Q: How does a small protein grip an exposed strand, where backbone groups need hydrogen-bond partners and greasy side chains lie among charged ones? That is the problem at this site on the single-stranded DNA-binding protein of Borrelia.

The target is: MIFKEWKSDVGFMMMGVLMSDINNITLSGRLVRDSLLFYSSTNLAILNFSIANNIKVKRKGEWRDNAQFFNCVLFGKLAETLIHFLSKGKQVVVHGSMRHEYYKDKHSGVDKIKSIIFVDQLRLFDSDSKHYNPKVDIPIPVPACEFNEDIPF

The starting minibinder, 90 residues long, is: GTATYREASAAMRRLGVRDPDDRMELFQDAARPLLRARAIRATELPGDDWRLDFLVSPRERDRLLRRIARDHPELRHAAEAIRQALRLNQ

Predicted starting complex, target first:
């Protein structure tokens, strides 16, 4: 292998992709509150939202709902479009990668983890059906930490 | 109207919020309902600063800030600081 600027960079990039670990997540869920749109200093649109993923689990012989909450972020022109559709209760499927951020809680001093899904694909579900009666509001636990609380403004 | 974090932070300091991390947290907490109401556009500025551009009339803006202070008493200093920052940029 001869070290040419162009060929070495391209070959290294392709080798890096082939050797990278897989970080891929796909989840369905409903927005726990309206999404938030703000902008970086380079005018990049940033859309923050949280989804509740609810599954049935068996505990002590009984099936129960088990809700888990995921913070999501989405960038670019798609964010500016989606702000008009991603309101509380909206059902979505998100696809992207998961990152953990480690930080120390200022007041307690306890080490904490904040997980964020970097969304690269999103699908909206059609929430209206001819014969669907919307369910009565189901209490949704408030997430302990929203992603936008840790993003500087 | 326009308000910056730097201006609101100075006002919060005068109101007794001495910790700069608390000032940023309170500012973000007050901005969140304004973002959800689509009453502001928030843009990052150099130097860990932020600009809030209000997209609603001064009457509606003042109503929202009063609601924030009423519904969240812990945010009353941040809501007042944003009001003071708006006056500086008139």
């Amino acid at each position: 292998m001869i070290f040419k600027e162009w060929k070495s960079d391209v070959g290294f990039m392709m080798m890096g992709v082939l050797m990278s670990d897989i970080n891929n997540i796909t989840l369905s869920g409903r927005l726990v509150r309206d999404s938030l749109l703000f902008y970086s200093s380079t005018n990049l649109a940033i859309l923050n939202f949280s989804i509740a993923n609810n599954i049935k689990v068996k505990r002590k012989g009984e099936w129960r709902d088990n809700a888990q909450f995921f913070n999501c972020v989405l960038f670019g022109k798609l964010a500016e479009t989606l702000i008009h559709f991603l309101s509380k209760g909206k059902q979505v499927v998100v696809h992207g990668s998961m990152r953990h951020e480690y930080y120390k809680d200022k007041h307690s001093g306890v080490d904490k983890i904040k997980s964020i899904i970097f969304v690269d694909q999103l699908r909206l579900f059609d929430s209206d059906s001819k014969h669907y009666n919307p369910k009565v509001d189901i209490p949704i636990p408030v997430p302990a930490c929203e992603f936008n609380e840790d993003i500087p403004f | 109207g326009t308000a910056t974090y730097r201006e609101a932070s100075a006002a919060m300091r005068r109101l007794g919020v001495r910790d700069p991390d608390d000032r940023m947290e309170l500012f973000q907490d007050a901005a969140r309902p304004l973002l959800r109401a689509r009453a502001i556009r928030a843009t990052e500025l150099p130097g860990d600063d932020w600009r809030l551009d209000f997209l609603v009339s001064p009457r509606e803006r003042d109503r929202l800030l009063r609601r924030i202070a009423r519904d969240h008493p812990e945010l009353r200093h941040a809501a007042e600081a944003i009001r003071q920052a708006l006056r500086l940029n008139q």

A: At the outset, the binder's second strand pairs with the backbone of target Y39, while its second helix lies against target L36 and F153. Every structure and binding verdict here comes from computation, not experiment.

Q: Does the binder mutant R36L, R41F, E44R bind more tightly or more loosely than the start?

A: Far more loosely, the prediction says, and no reliable pose emerges. R41F removes the side chain that hydrogen-bonds to target N43, but any of the three mutations could be responsible.

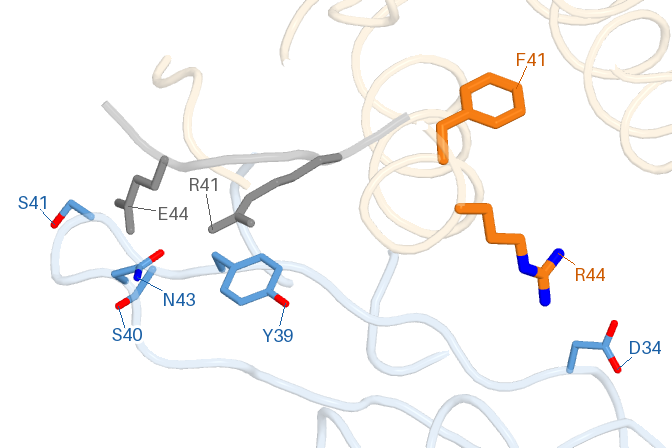
E44R and R41F are overlaid on the starting pose near target Y39, S40 and N43, with old side chains gray, new ones orange and target residues blue. Here and below, any dashes link polar atoms that lie close in one sampled model; the text goes by what most predictions agree on, which may be fewer bonds.

Q: Is D19E, R41I, W50V an improvement?

A: No, a large predicted regression, with no dependable placement. Valine probably cannot fill the space of binder W50, which extends from the third strand to target F38 and F153, though the other mutations may contribute.

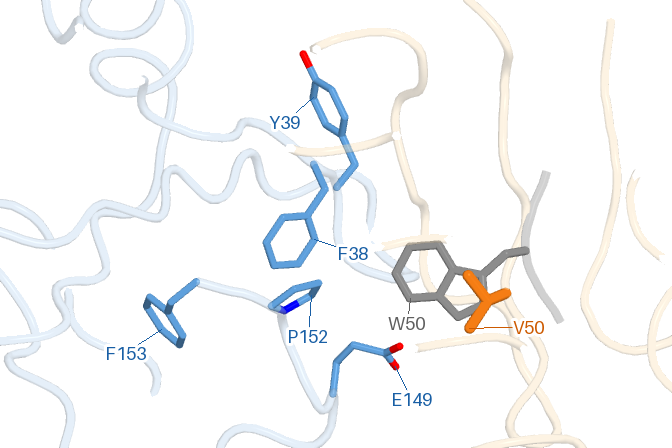
W50V is shown with target F38, P152 and F153.

Q: What is the consequence of E44L alone?

A: Greatly enhanced binding in the model, making this the current lead. Position 44, on the second strand, keeps its backbone hydrogen bond to target Y39, but where glutamate lies against target S40 and S41, leucine meets F38. Covering that ring with hydrocarbon plausibly explains the gain. The pose also shifts, giving up the salt bridges from binder D19 and D22 to target K106.

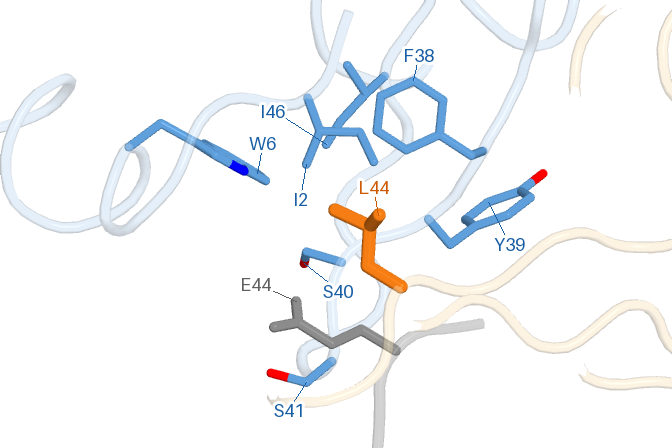
E44L is shown with target F38, Y39, S40 and S41.

Q: Does adding Q28M, L35Q, D48G tighten or loosen binding?

A: It is predicted to tighten it, and all three join E44L in the current lead. On the second helix, M28 keeps glutamine's contact with target L36 and also reaches P152 and F153, a nonpolar patch suited to flexible methionine. Binder Q35 retains leucine's contacts and adds a hydrogen bond to the backbone of target L37. Loop position 48 only grazes the target either way. The credit cannot be divided.

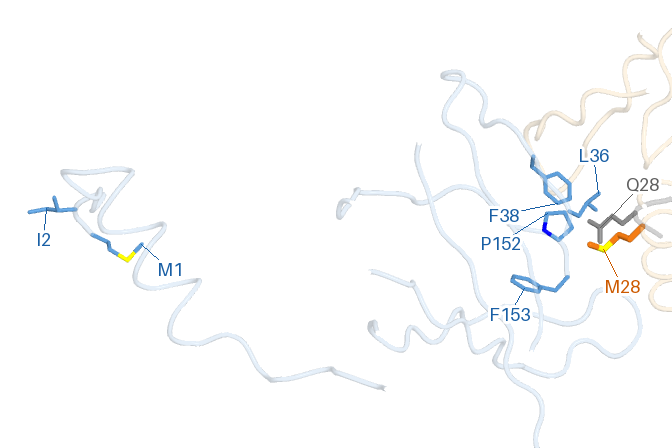
Q28M is shown with target L36, P152 and F153.

Q: Does R67Q improve on that?

A: No, predicted binding is neither better nor worse, so the lead stays. Neither side chain at this third-helix position makes lasting contact with the target.

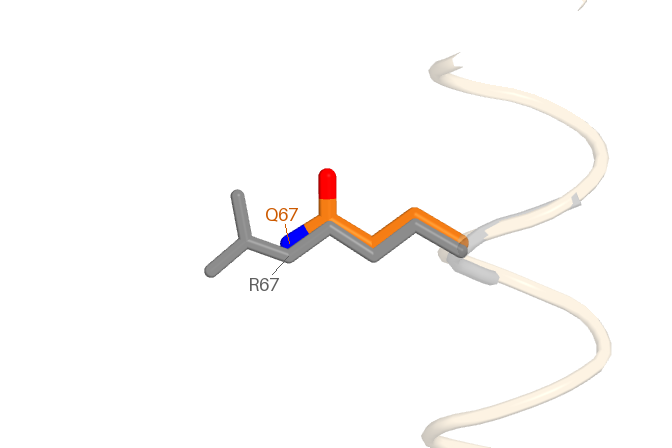
R67Q is shown with no target residue nearby.

Q: Summarise the effect of T43I, W50F, H72N.

A: Sharply reduced binding is expected, and the model settles on no trustworthy pose. In the current lead, W50 rests against target L36, F38 and P152, T43 skims Y39 and S40, and H72 has no steady partner. This mutant alone cannot say which change matters.

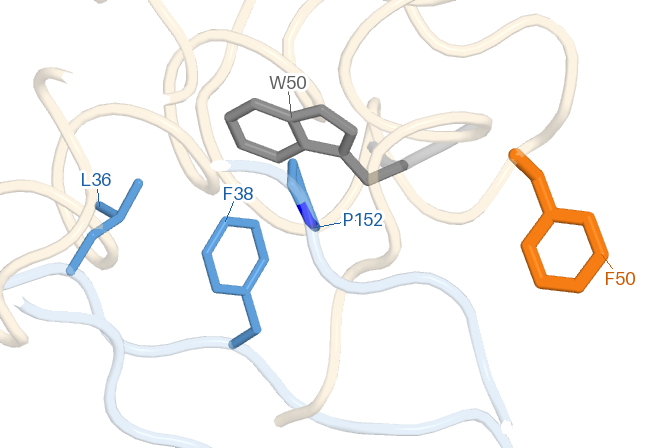
W50F is overlaid on the lead's pose beside target L36, F38 and P152.

Q: Is T43I by itself tighter or looser?

A: Much looser by prediction, again without a credible pose, so it could account for the previous result. The faint contacts of this second-strand threonine do not explain the effect. Perhaps its hydroxyl or smaller size helps the strand sit properly.

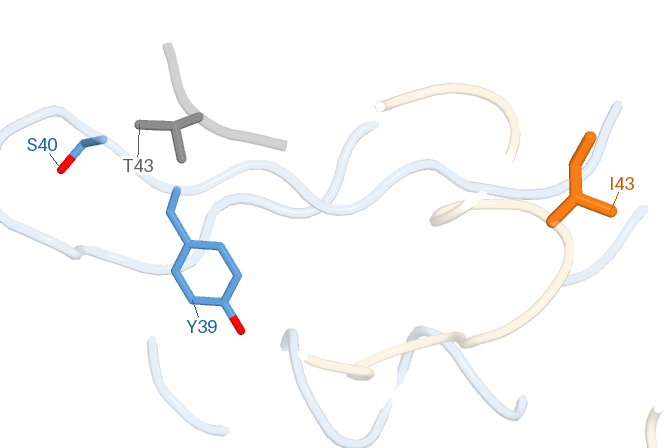
T43I is overlaid on the lead's pose beside target Y39 and S40.

Q: Does A31V, R36Q, A42R represent an improvement?

A: No, a severe computed regression, with the placement uncertain. R36Q removes the charge that pairs with target D34, and A42R puts a long, charged side chain where alanine sits against target F38. Either could hurt, and A31V is not excluded.

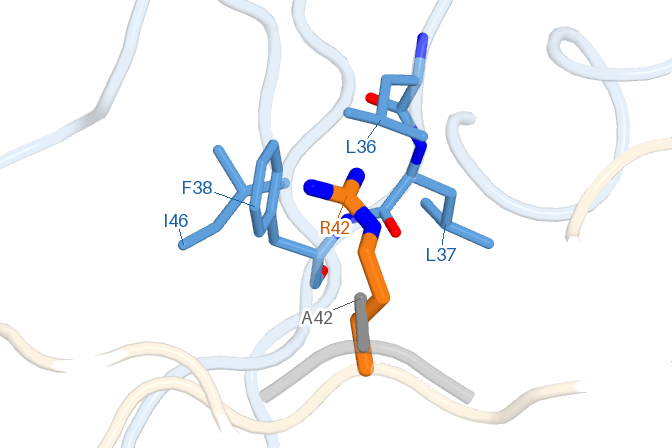
A42R is overlaid on the lead's pose near target L37, F38 and I46.

Q: What follows from W50F, L55Q, Q84E?

A: Essentially unaltered predicted binding, so none is kept. Binder F50 loses target L36 but still meets F38 and P152, suggesting that a smaller aromatic ring suffices. Binder positions 55 and 84 stay out of steady contact.

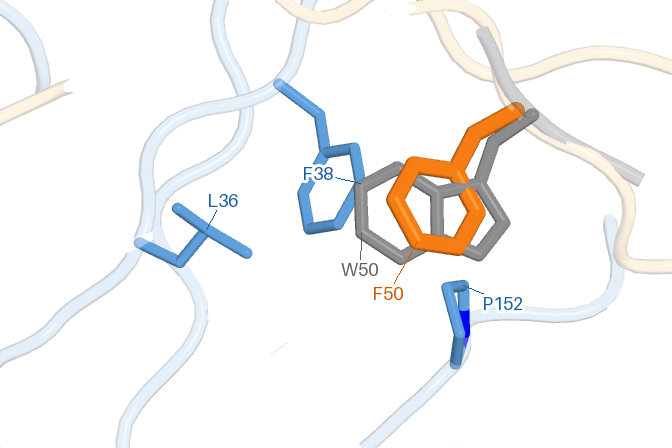
W50F is shown with target L36, F38 and P152.

Q: Does T2S, T43I, W50F hold more tightly or more loosely?

A: Far more loosely, as modelled. The binder takes a different pose, in which none of the mutated residues steadily touches the target. T43I is the likeliest cause, given its effect alone.

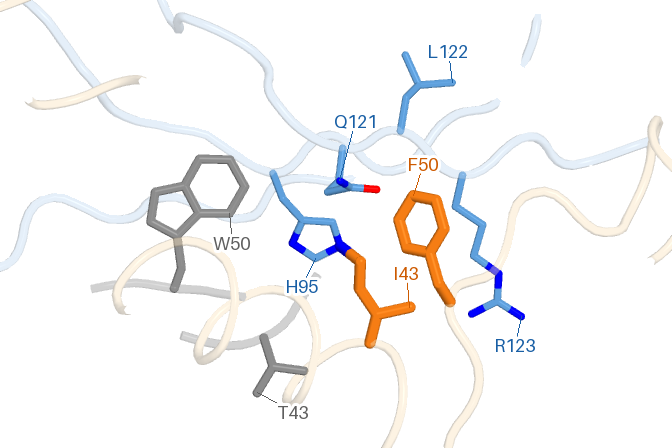
W50F and T43I are shown with the lead overlaid on the mutant's pose, near target H95, Q121 and R123.

Q: Is M28F, D29W, L44Y an improvement?

A: No, a large regression is predicted. Binder Y44 keeps target F38 but loses I46 and P152, which leucine reaches in the current lead, and binder F28 loses target F153. New contacts, including binder W29 against target R33, do not compensate. Rigid rings may fit these spaces less well than aliphatic chains.

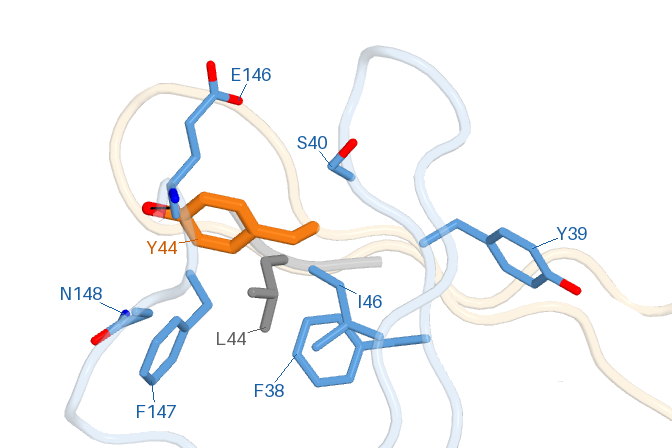
L44Y is shown with target F38, Y39 and I46.

Q: Summarise R38V, A42T, L44A.

A: Reduced binding, by prediction. The strand pairing survives, and T42 keeps alanine's contacts, but A44 appears too short to reach target F38, I46 and P152. In the binder's loop, V38 also gives up arginine's hydrogen bond to target H84.

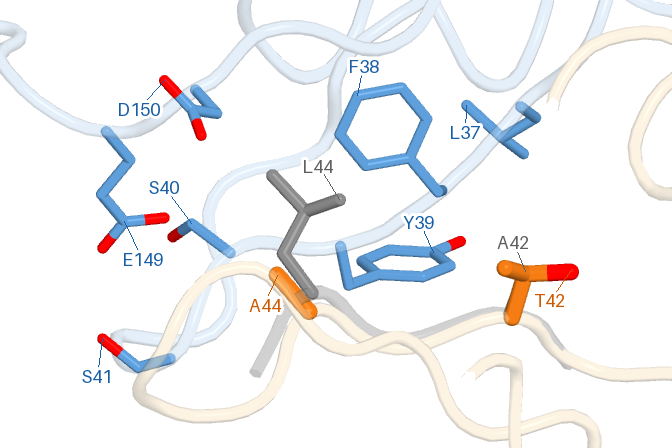
L44A and A42T are shown with target F38, Y39 and S40.

Q: Is Q35F, R38N, R41A tighter or looser?

A: Much looser in the model, with no convincing pose. The original side chains hydrogen-bond to the target's L37 backbone, H84 and N43 respectively, so replacing them together may remove bonds that orient the binder.

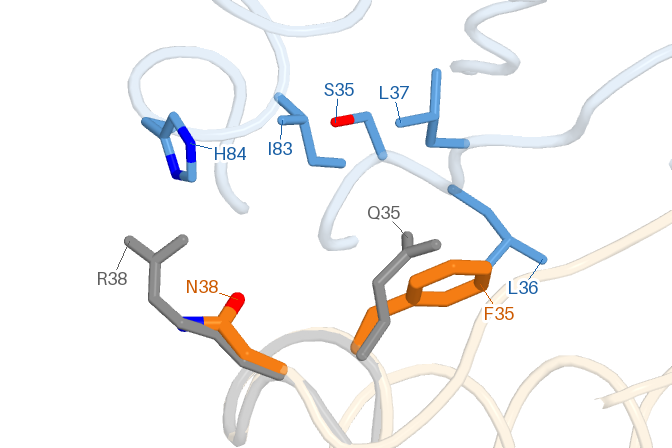
Q35F and R38N are overlaid on the lead's pose near target L37, I83 and H84.

Q: Does R38E, L44P, G47K improve binding?

A: No, the prediction is a steep regression, leaving the pose unresolved. Proline lacks a backbone NH and distorts strands, so it probably disturbs the pairing with target Y39. The charge changes in the binder's loops may add to that.

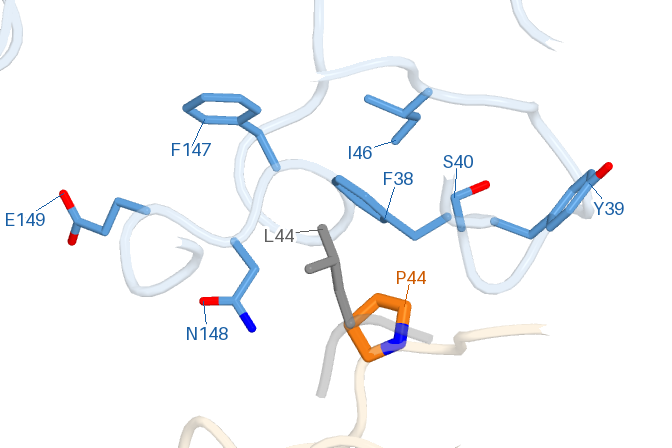
L44P is shown with target F38, Y39 and I46.

Q: What does H72N do alone?

A: Computed binding is about unaltered, and the lead stands. This loop position has no steady target contact before or after.

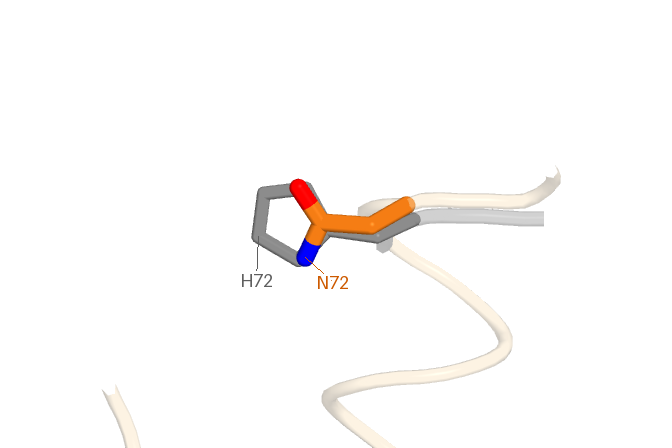
H72N is shown with no target residue in range.

Q: Does R32V, R38Q, L44H tighten or loosen the grip?

A: It is expected to loosen it greatly. Binder H44 gains hydrogen bonds to target S41, E149 and D150, yet leaves F38, I46 and P152. Binder V32 loses a hydrogen bond to the backbone of target D34, and Q38 loses the one to target H84. The new polar bonds apparently cannot repay these combined losses.

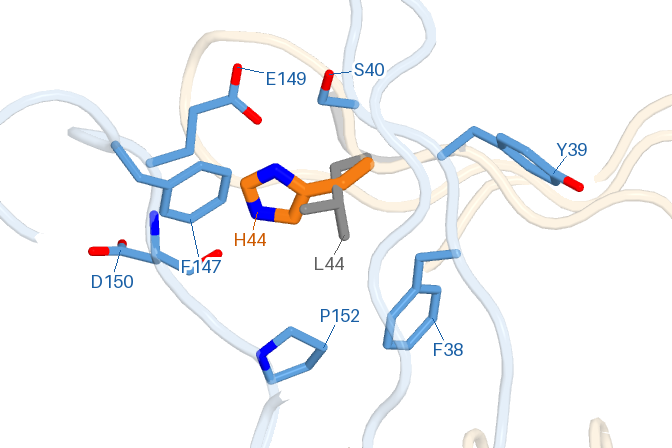
L44H is shown with target F38, E149 and D150.

Q: Is M28F, R36N, L44G an improvement?

A: No, a major modelled regression. Binder G44 keeps the backbone bond but has no side chain to cover target F38. Binder N36 trades the salt bridge with target D34 for a hydrogen bond, and F28 again misses target F153. Each may contribute.

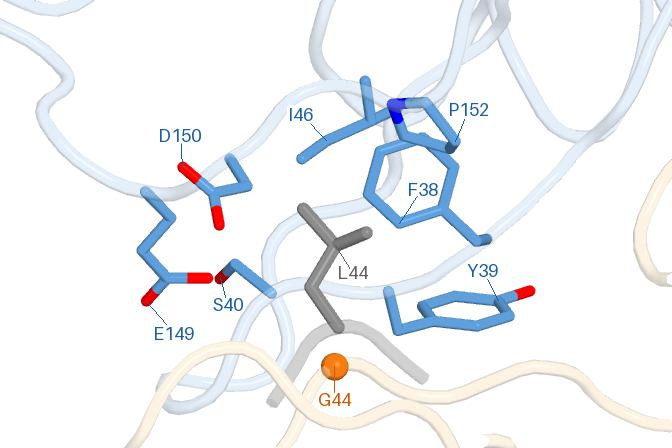
L44G is shown with target F38, Y39, I46 and P152.

Q: What is the consequence of Q84E?

A: Practically unaltered binding is predicted, so it is not adopted. The added charge sits on the fourth helix, with no regular partner on the target.

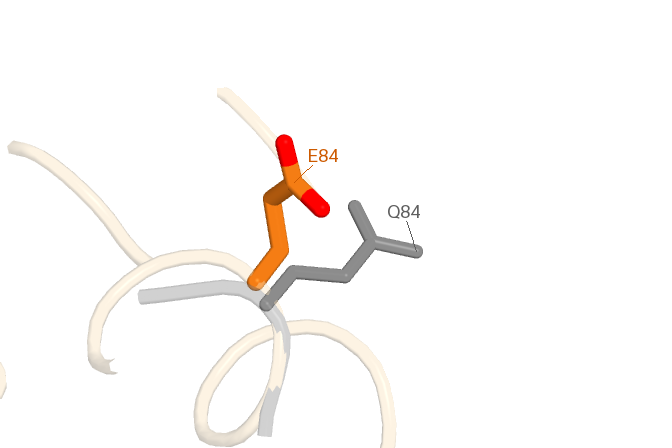
Q84E is shown with no target residue close by.

Q: Which design comes out best overall?

A: The one carrying Q28M, L35Q, E44L and D48G, predicted to bind far better than the start, with a confidently modelled interface.

Its sequence is: GTATYREASAAMRRLGVRDPDDRMELFMDAARPLQRARAIRATLLPGGDWRLDFLVSPRERDRLLRRIARDHPELRHAAEAIRQALRLNQ

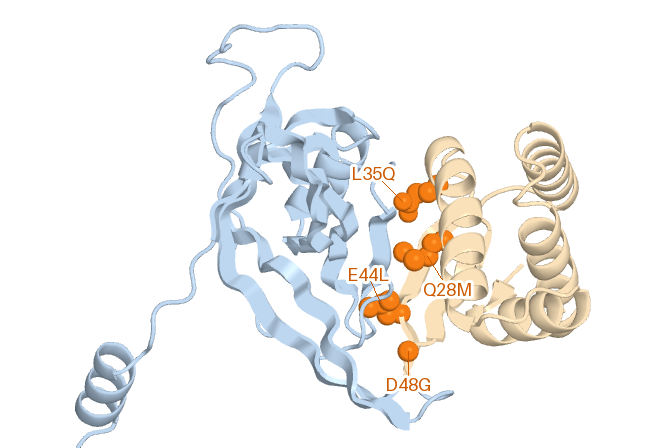
The whole complex shows the target in pale blue and the binder in pale orange, with side chains that differ from the start as orange spheres.

Q: What does this target want from a binder?

A: The predictions favor a strand that pairs with target Y39 through binder positions 42 and 44, with nonpolar cover for target L36, F38, I46, P152 and F153. Leucine at binder position 44 has the clearest support. Methionine at 28, a small residue at 42 and an aromatic ring at 50 complete that surface, while binder R32, Q35, R36, R38 and R41 supply polar bonds around it, although the evidence for these comes from combined mutations.

The predictions argue against isoleucine in place of binder T43, however minor its contacts look. Every mutant that replaces L44, whether with a ring or a tiny residue, also fares worse, though always alongside other changes. Single mutations away from the interface bring no predicted gain.